Substitutions in a minibinder against an archaeal TfuA-like protein

An arginine on one of the target's helices stands out at this site, meeting a cluster of acidic side chains from the binder. The target is a TfuA-like core domain-containing protein from Archaea, and its partner is a 94-residue minibinder. Nothing here is measured: structures and binding effects alike are computational predictions.

Target sequence: MEKKMKARAVIFTGNSISHEDAKKILRANYQPPVRRFQLEKFVQQGYKVIGIIDGIFFDRAAVGHREILSALNAGVKVVGGASMGALRASELDTHGMVGVGKVYEWYRDGVIESDDEVAVSTNPDTFEPISVPLVNIRETLKAALDTGLVSEKEHNALLDLAINTYYPDRSYLGLTKEGGKKGLIPKEKGKQLLDFCLNSEVDIKRQDAVLVLETVKKLIEEA

Starting binder: GEEEERAIIAQFQRVLRPMKSYIKHFLRYGSEDGDDDKSIEGVAKDPYFQLNLDHLIDTLKEKRRSPIYDILLSLAREFMEEQGLDFEEFKRKI

Predicted starting complex, target first:
Amino acid sequence: MEKKMKARAVIFTGNSISHEDAKKILRANYQPPVRRFQLEKFVQQGYKVIGIIDGIFFDRAAVGHREILSALNAGVKVVGGASMGALRASELDTHGMVGVGKVYEWYRDGVIESDDEVAVSTNPDTFEPISVPLVNIRETLKAALDTGLVSEKEHNALLDLAINTYYPDRSYLGLTKEGGKKGLIPKEKGKQLLDFCLNSEVDIKRQDAVLVLETVKKLIEEA
Amino acid sequence: GEEEERAIIAQFQRVLRPMKSYIKHFLRYGSEDGDDDKSIEGVAKDPYFQLNLDHLIDTLKEKRRSPIYDILLSLAREFMEEQGLDFEEFKRKI
Repeated sequence: MEKKMKARAVIFTGNSISHEDAKKILRANYQPPVRRFQLEKFVQQGYKVIGIIDGIFFDRAAVGHREILSALNAGVKVVGGASMGALRASELDTHGMVGVGKVYEWYRDGVIESDDEVAVSTNPDTFEPISVPLVNIRETLKAALDTGLVSEKEHNALLDLAINTYYPDRSYLGLTKEGGKKGLIPKEKGKQLLDFCLNSEVDIKRQDAVLVLETVKKLIEEA
Repeated sequence: GEEEERAIIAQFQRVLRPMKSYIKHFLRYGSEDGDDDKSIEGVAKDPYFQLNLDHLIDTLKEKRRSPIYDILLSLAREFMEEQGLDFEEFKRKI
């Protein structure tokens, strides 16, 4: 009788992909970015799959390594990507956590190391991002280079500026304005680059979040 | 072969990388148990940390007669000494 009912899944997300958009891809229980001690109740309620996309960074409340291990040891499939999920999967994939996406691969392979790469500030009520994650800035500036909008020198200088900007202050507006002010790009190019970044952003966190949802969907269907 | 040996060394280092990160997190925010332990001695007893140490020990046991044994042991020694962990205790488990 349960053959038409999916195995139950819970997805923790907010800033990498909204609940509204995520529901278009996968029916699941959607929760805000994950915090420490939130996983056990879903394990005890019989959830078979946990998807971790977003979570709390730089805080004692960050989801714990041992609580994810406990879920895995209870036979729960845990899939991570995009943000907190990518970082934890890179730390726990050797213990059975499933990591997906480019951000996970970059952490796994040591291409990126800092939590700062994926961290964003968010609206506390909606969880919508206020700042732009460094991984998105990296990919978007690469796209600007590939299309010829910036030279390699301009790309490298702008990227260095972004890296050295405190993560809640990262924005395409700030990056292009400061880049022009510091002479890293011609001032007349600033508006063109800003328009490119806003209209042609490579949103790698969102792309990876979609992969998490698709992976969970597949796991539910195979169960 | 040499390719297989390089992959084993790389995997060993990939276990060490998150262990370093975990130590920094633990020293700053403490145990997941909430007992306010923020010491390296507390890290050494932590179940996640111990699971990763066991992984390293198993690899070293498996490769005891391999040409890469000394390389792997050196990586573990360097890691433990850098972090203030007891390498001789670790070595005795191999």

That arginine, target Arg66, forms salt bridges with binder Asp33 and Asp46, while binder Glu32 hydrogen-bonds to the backbone around it. The binder's first helix runs from target Arg108 past Glu91 to the loop carrying Phe58, and its third helix lies against target Leu69, Leu92 and His95. All substitutions are in the binder. Each mutant is made from and compared with the reference, the best design so far, which at first is the starting binder.

1. With arginine 14 to glutamine, tyrosine 22 to phenylalanine and glutamate 32 to methionine, does the binder still hold onto the target as well as before? No, it is predicted to hold far less well, and no reliable bound arrangement emerges. In the reference, Arg14 and Tyr22 of the first helix rest against target Arg108 and His65 respectively, and loop residue Glu32 hydrogen-bonds to the backbone of target His65, Arg66 and Glu67. Methionine cannot replace a carboxylate in such bonds, which is a plausible cause, though the substitutions are not separated here.

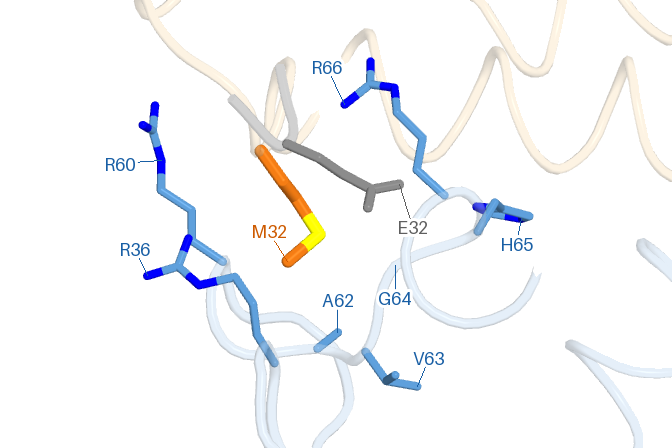
Glutamate 32 to methionine near target Gly64, His65 and Arg66, with the old side chain gray, the new one orange and target residues blue. Only one of the repeated predictions is pictured each time, with dashes for its possible hydrogen bonds; the text goes by what most predictions agree on, which may be fewer bonds.

2. Does tyrosine 29 to phenylalanine favour binding or disfavour it? Neither, it seems from the prediction, so the reference stays. At the end of the first helix, Tyr29 lies against target Phe58, Asp59 and Arg60 and hydrogen-bonds to the Phe58 backbone. Phenylalanine lacks the hydroxyl and loses that bond, keeping only the packing with Phe58 and a bond from its own backbone to Arg60. The hydroxyl apparently adds little.

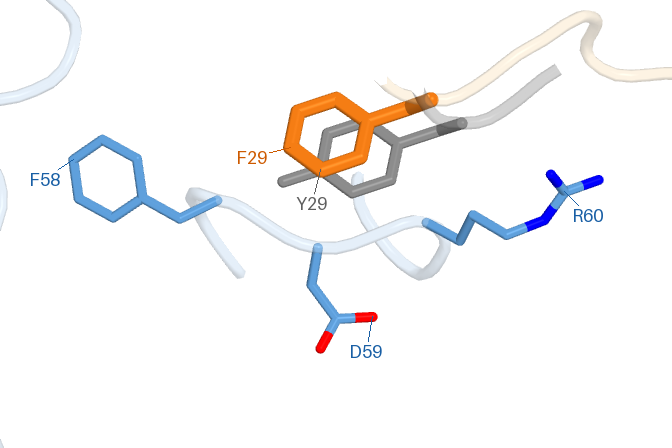
Tyrosine 29 to phenylalanine beside target Phe58, Asp59 and Arg60.

3. How does binding shift, if at all, with arginine 17 to serine, proline 18 to tyrosine and tyrosine 29 to aspartate? Predicted binding shifts sharply downward, and the mutant cannot be placed on the target with confidence. Serine is probably too short for the bond from binder Arg17 to the target Arg108 backbone. Tyrosine may crowd target Glu91, where Pro18 sits, and aspartate would bring negative charge near target Asp59. Any of these first-helix changes could be responsible.

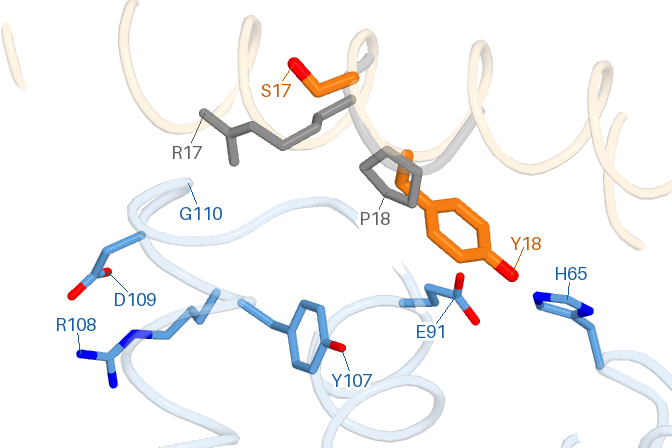
Proline 18 to tyrosine and arginine 17 to serine, laid onto the reference's pose near target Glu91, Arg108 and Gly110.

4. Is the mutant with tyrosine 22 to aspartate, histidine 25 to aspartate and glutamate 32 to lysine a weaker or stronger partner? Much weaker, the prediction suggests, with no dependable complex to inspect. It gives up the ring that meets target His65 and the histidine that hydrogen-bonds to target Arg36. It also puts a positive charge near target Arg66, where lysine cannot accept backbone hydrogen bonds. The share of each in the loss is unknown.

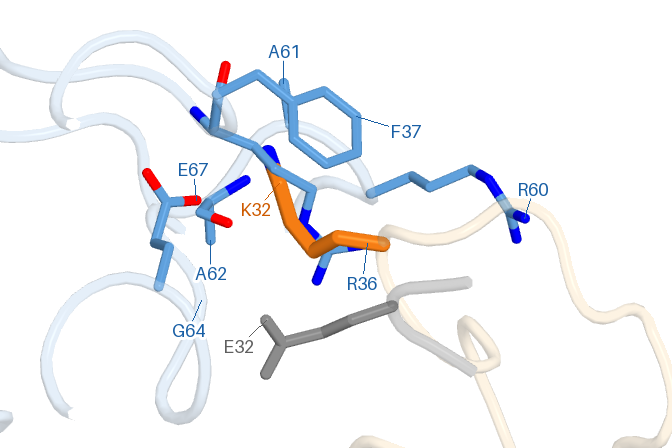
Glutamate 32 to lysine, laid onto the reference's pose near target Arg36, Arg60, Gly64 and Glu67.

5. Does the binder hold on as well after glutamine 11 to asparagine, serine 31 to glycine and glutamate 32 to arginine? No, its computed hold is far poorer and its position uncertain. Binder Gln11, in the first helix, only grazes target Thr94, and loop residue Ser31 is similarly peripheral. Suspicion therefore falls on exchanging the well-connected Glu32 for a positive residue beside target Arg66, although glycine may also loosen the loop.

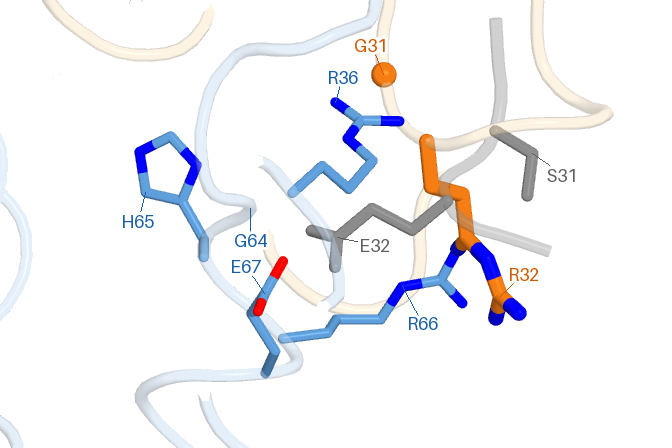
Glutamate 32 to arginine and serine 31 to glycine near target Arg36, His65, Arg66 and Glu67.

6. Do proline 18 to alanine, histidine 55 to phenylalanine and aspartate 70 to proline favour binding or disfavour it? They are predicted to favour it, and this mutant becomes the reference. Ala18 meets target Glu91 just as proline does. His55, in the third helix, only brushes target Thr94 and His95, and Phe55 makes no lasting contact; nor does either residue at position 70 in the fourth helix. Elsewhere, binder Ser21 now packs against target Glu91, and binder His25 meets target His65 and hydrogen-bonds to Arg88, while binder Tyr29 loses some of its contacts. Removing a proline may let the first helix settle differently, but no mutant isolates that effect.

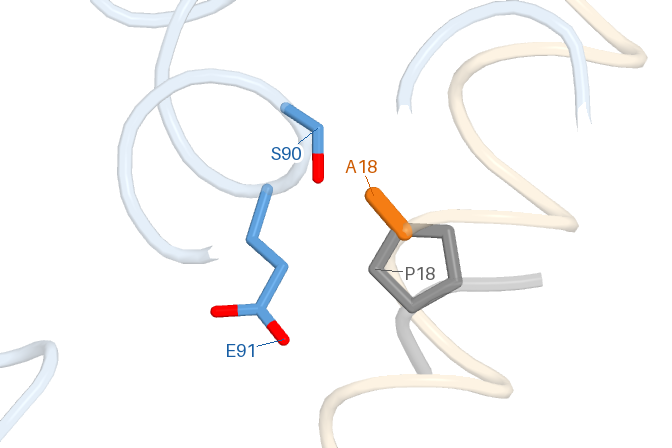
Proline 18 to alanine beside target Ser90 and Glu91.

7. Which way, if any, does binding shift with serine 31 to lysine? It shifts downward in the model, so serine stays. In the current reference, the backbone of this loop residue hydrogen-bonds to target Arg36, whereas Lys31 hardly reaches it. Binder Tyr29 regains its bond to the target Phe58 backbone but leaves Phe57 and Ala62, and binder Glu32 leaves target Phe37. A positive side chain may be unwelcome among the target's nearby arginines.

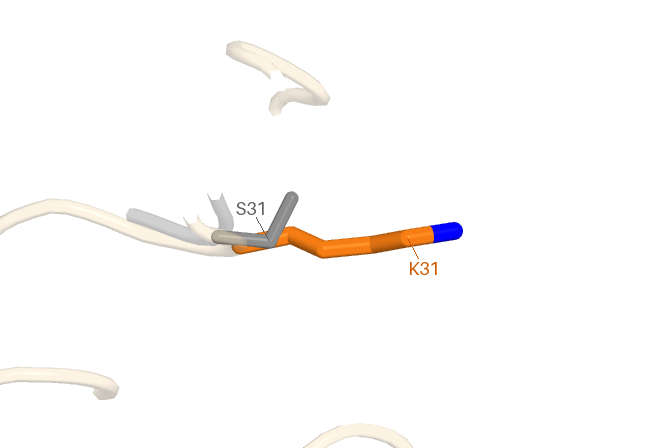
Serine 31 to lysine, with no target residue close enough to be drawn.

8. Does tyrosine 29 to isoleucine make a weaker or stronger partner? Apparently neither: predicted binding is about the same, and tyrosine is kept. Here Tyr29 touches target Phe57, Phe58, Asp59 and Ala62 and hydrogen-bonds to Asp115. The smaller isoleucine meets target Asp59 and Arg60, while binder Arg28 takes up contact with target Phe58. Together with the phenylalanine mutant, this suggests that neither hydroxyl nor ring is essential if a sizeable nonpolar group remains.

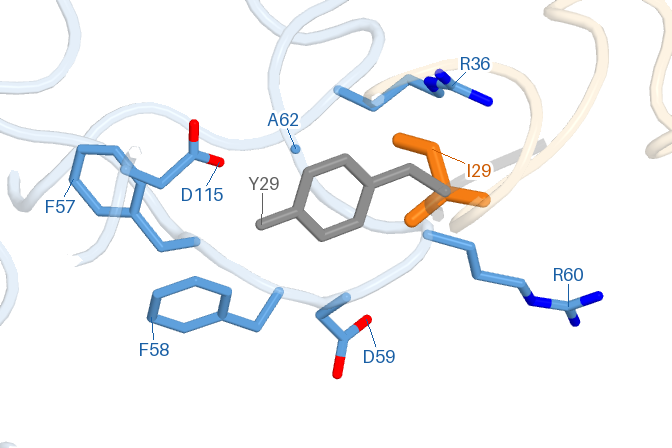
Tyrosine 29 to isoleucine among target Phe57, Phe58, Asp59, Arg60 and Asp115.

9. With aspartate 33 to threonine, tyrosine 48 to glutamine and leucine 51 to glutamine, does the binder keep its hold? No, it is expected to hold far less well, and it finds no convincing place on the target. Threonine cannot reproduce the loop's salt bridge from Asp33 to target Arg66. In the reference's third helix, Tyr48 covers target His65, Leu69 and Leu92 and bonds to the Glu91 backbone, while binder Leu51 covers target Leu69 and His95. Polar glutamines probably suit this greasy patch poorly, though their effect cannot be separated from the lost charge.

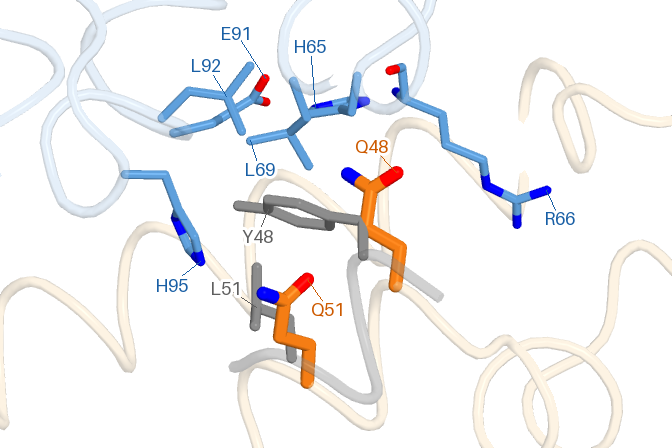
Tyrosine 48 to glutamine and leucine 51 to glutamine near target His65, Leu69, Leu92 and His95.

10. Is binding favoured or disfavoured by arginine 14 to glutamine alone? Favoured, according to the prediction, and this is the new reference. Arg14 forms a salt bridge with target Asp93 but also sits close to the positive target Arg108. Glutamine hydrogen-bonds to Asp93 and still lies against Arg108, presumably without the repulsion, and binder Arg17 gains contact with target Gly110. The first mutant also contains this substitution, so its loss probably comes from the accompanying changes.

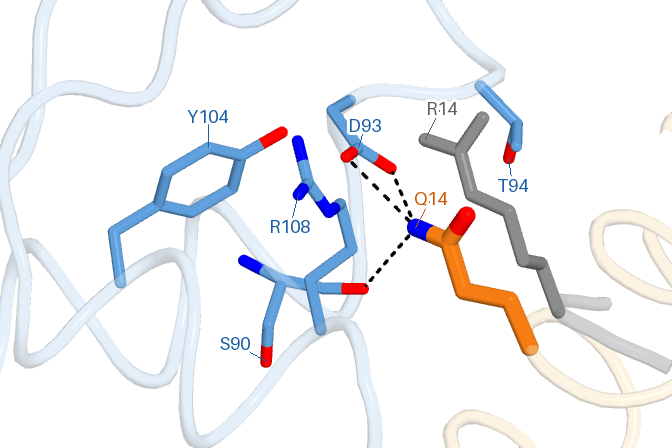
Arginine 14 to glutamine near target Ser90, Asp93 and Arg108.

11. How does binding shift, if at all, with serine 21 to asparagine? Computed binding shifts upward, and Asn21 joins the reference. Both residues hydrogen-bond from the first helix to target Glu91, and serine also packs against it. Binder Tyr29 gains a bond to the target Phe58 backbone and contact with Arg60, while binder Arg17 leaves target Asp109 and binder His25 leaves target His65 and Arg88. The longer amide may reach Glu91 more comfortably, but these mixed changes do not clearly explain the gain.

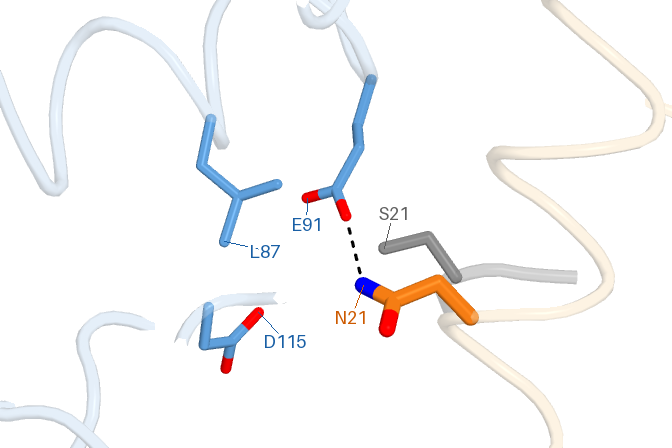
Serine 21 to asparagine near target Leu87, Glu91 and Asp115.

12. Is the binder a weaker or stronger partner with arginine 17 to lysine, tyrosine 22 to leucine and aspartate 46 to alanine? Far weaker, it appears from the model, which offers no trustworthy bound structure. Lysine keeps the charge but may miss arginine's bond to the target Arg108 backbone. Leucine offers target His65 no flat ring, and alanine removes a loop salt bridge to target Arg66. The damage could come from one of these or from their sum.

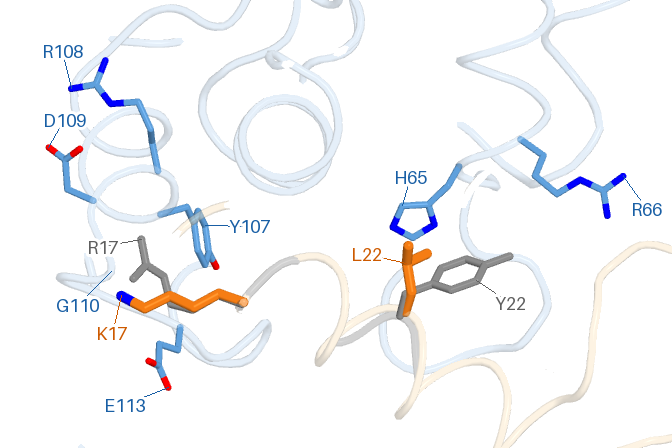
Arginine 17 to lysine and tyrosine 22 to leucine, laid onto the reference's pose near target His65, Arg108 and Gly110.

13. Does the mutant with histidine 25 to glutamate, aspartate 35 to glycine and leucine 53 to valine hold on as well as before? Yes, and it is predicted to hold even better, so all three are carried forward. His25 by now only skims target Asp59 and Ala62, whereas Glu25 forms a salt bridge with target Arg88, despite the nearby target acids Glu91 and Asp115. In the loop, Asp35 has no steady partner, but the Gly35 backbone bonds to target Arg60. Position 53, in the third helix, has no steady contact either way. Binder Glu32 trades its bond to the target Glu67 backbone for one to His65, and binder Phe55 reaches target Thr94. The salt bridge and the loop bond are both plausible contributors, neither tested alone.

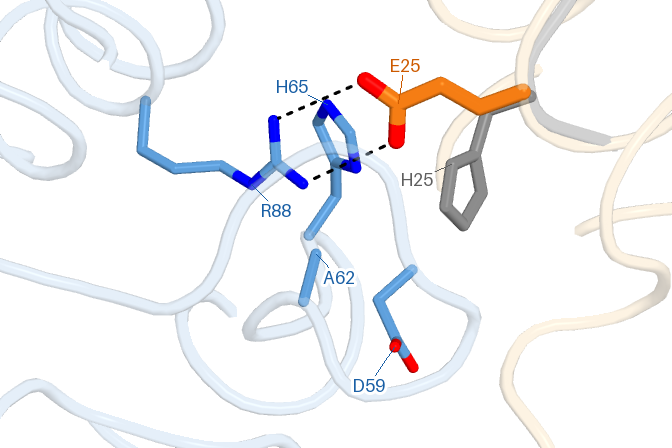
Histidine 25 to glutamate near target Asp59, Ala62, His65 and Arg88.

14. Do glutamate 32 to methionine, glycine 34 to alanine and leucine 51 to phenylalanine favour binding or disfavour it? They strongly disfavour predicted binding, and the reference stands. Met32 lies against target Phe37, Arg66 and Glu67 but makes none of glutamate's hydrogen bonds to His65 and Arg66. Ala34 loses glycine's backbone bond to target Arg60, and Phe51 keeps target His95 but loses Leu69. Binder Asn52 and Phe55 also part from target His95 and Thr94 respectively. A new bond from binder Ser31 to target Arg66 evidently cannot offset a poorer fit in both loop and helix.

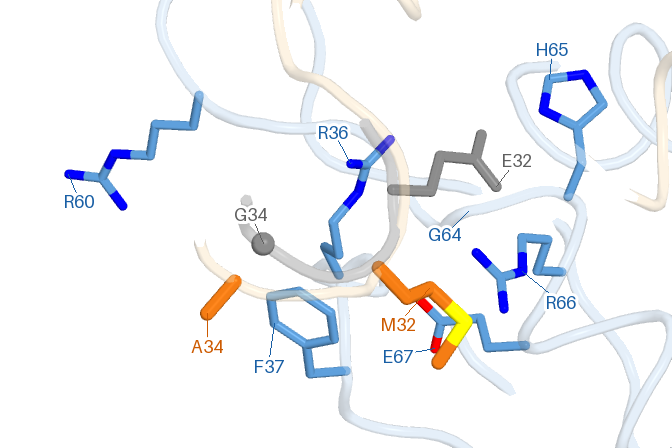
Glutamate 32 to methionine and glycine 34 to alanine near target Phe37, Arg60, His65 and Arg66.

15. Does binding shift with alanine 18 to leucine, glutamate 25 to valine and aspartate 36 to glutamate? Modelled binding shifts far downward, leaving the binder's placement unresolved, and none is kept. Leucine may be too bulky against target Glu91, and valine cannot form the salt bridge to target Arg88. Loop residue Asp36 has only a glancing contact with target Arg60, so lengthening it seems the mildest change, though that remains an inference.

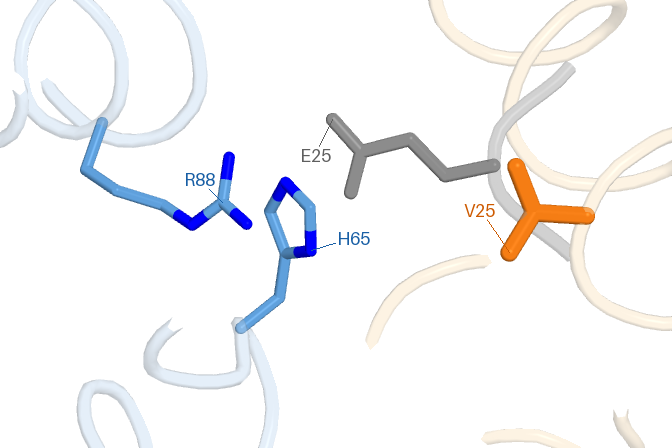
Glutamate 25 to valine near target His65 and Arg88.

The best design is mutant 13, which has a confidently modelled interface and is predicted to bind far better than the start. Its accumulated substitutions give it Gln14, Ala18, Asn21, Glu25, Gly35, Val53, Phe55 and Pro70.

Final binder: GEEEERAIIAQFQQVLRAMKNYIKEFLRYGSEDGGDDKSIEGVAKDPYFQLNVDFLIDTLKEKRRSPIYPILLSLAREFMEEQGLDFEEFKRKI

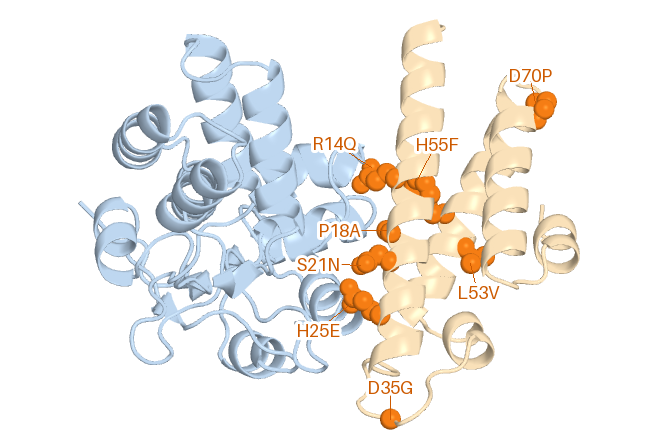
The whole final complex, with the target pale blue, the binder pale orange and side chains that differ from the start as orange spheres.

Along the binder's first helix, the predictions favour neutral amides: Gln14 between target Asp93 and Arg108, and Asn21 at target Glu91. These are the only gains traced to single substitutions. The favoured design also has a small residue at 18, Arg17 reaching the target Arg108 backbone, Tyr22 against target His65 and Glu25 paired with target Arg88. Position 29 is more tolerant, accepting tyrosine, phenylalanine or isoleucine.

In the binder's loops, the predictions favour Glu32 bonded to the backbone of target His65 and Arg66, aspartates at 33 and 46 around that arginine, and glycines at 34 and 35 beside target Arg60. In the third helix, they favour Tyr48 and Leu51 over the target's leucine patch, with Asn52 bonded to target His95. They disfavour lysine at binder position 31. On the less direct evidence of combined substitutions, they also argue against methionine or a positive residue at 32, bulk at 18, glutamine at 48 and 51, and removing the acids that pair with target Arg66 and Arg88.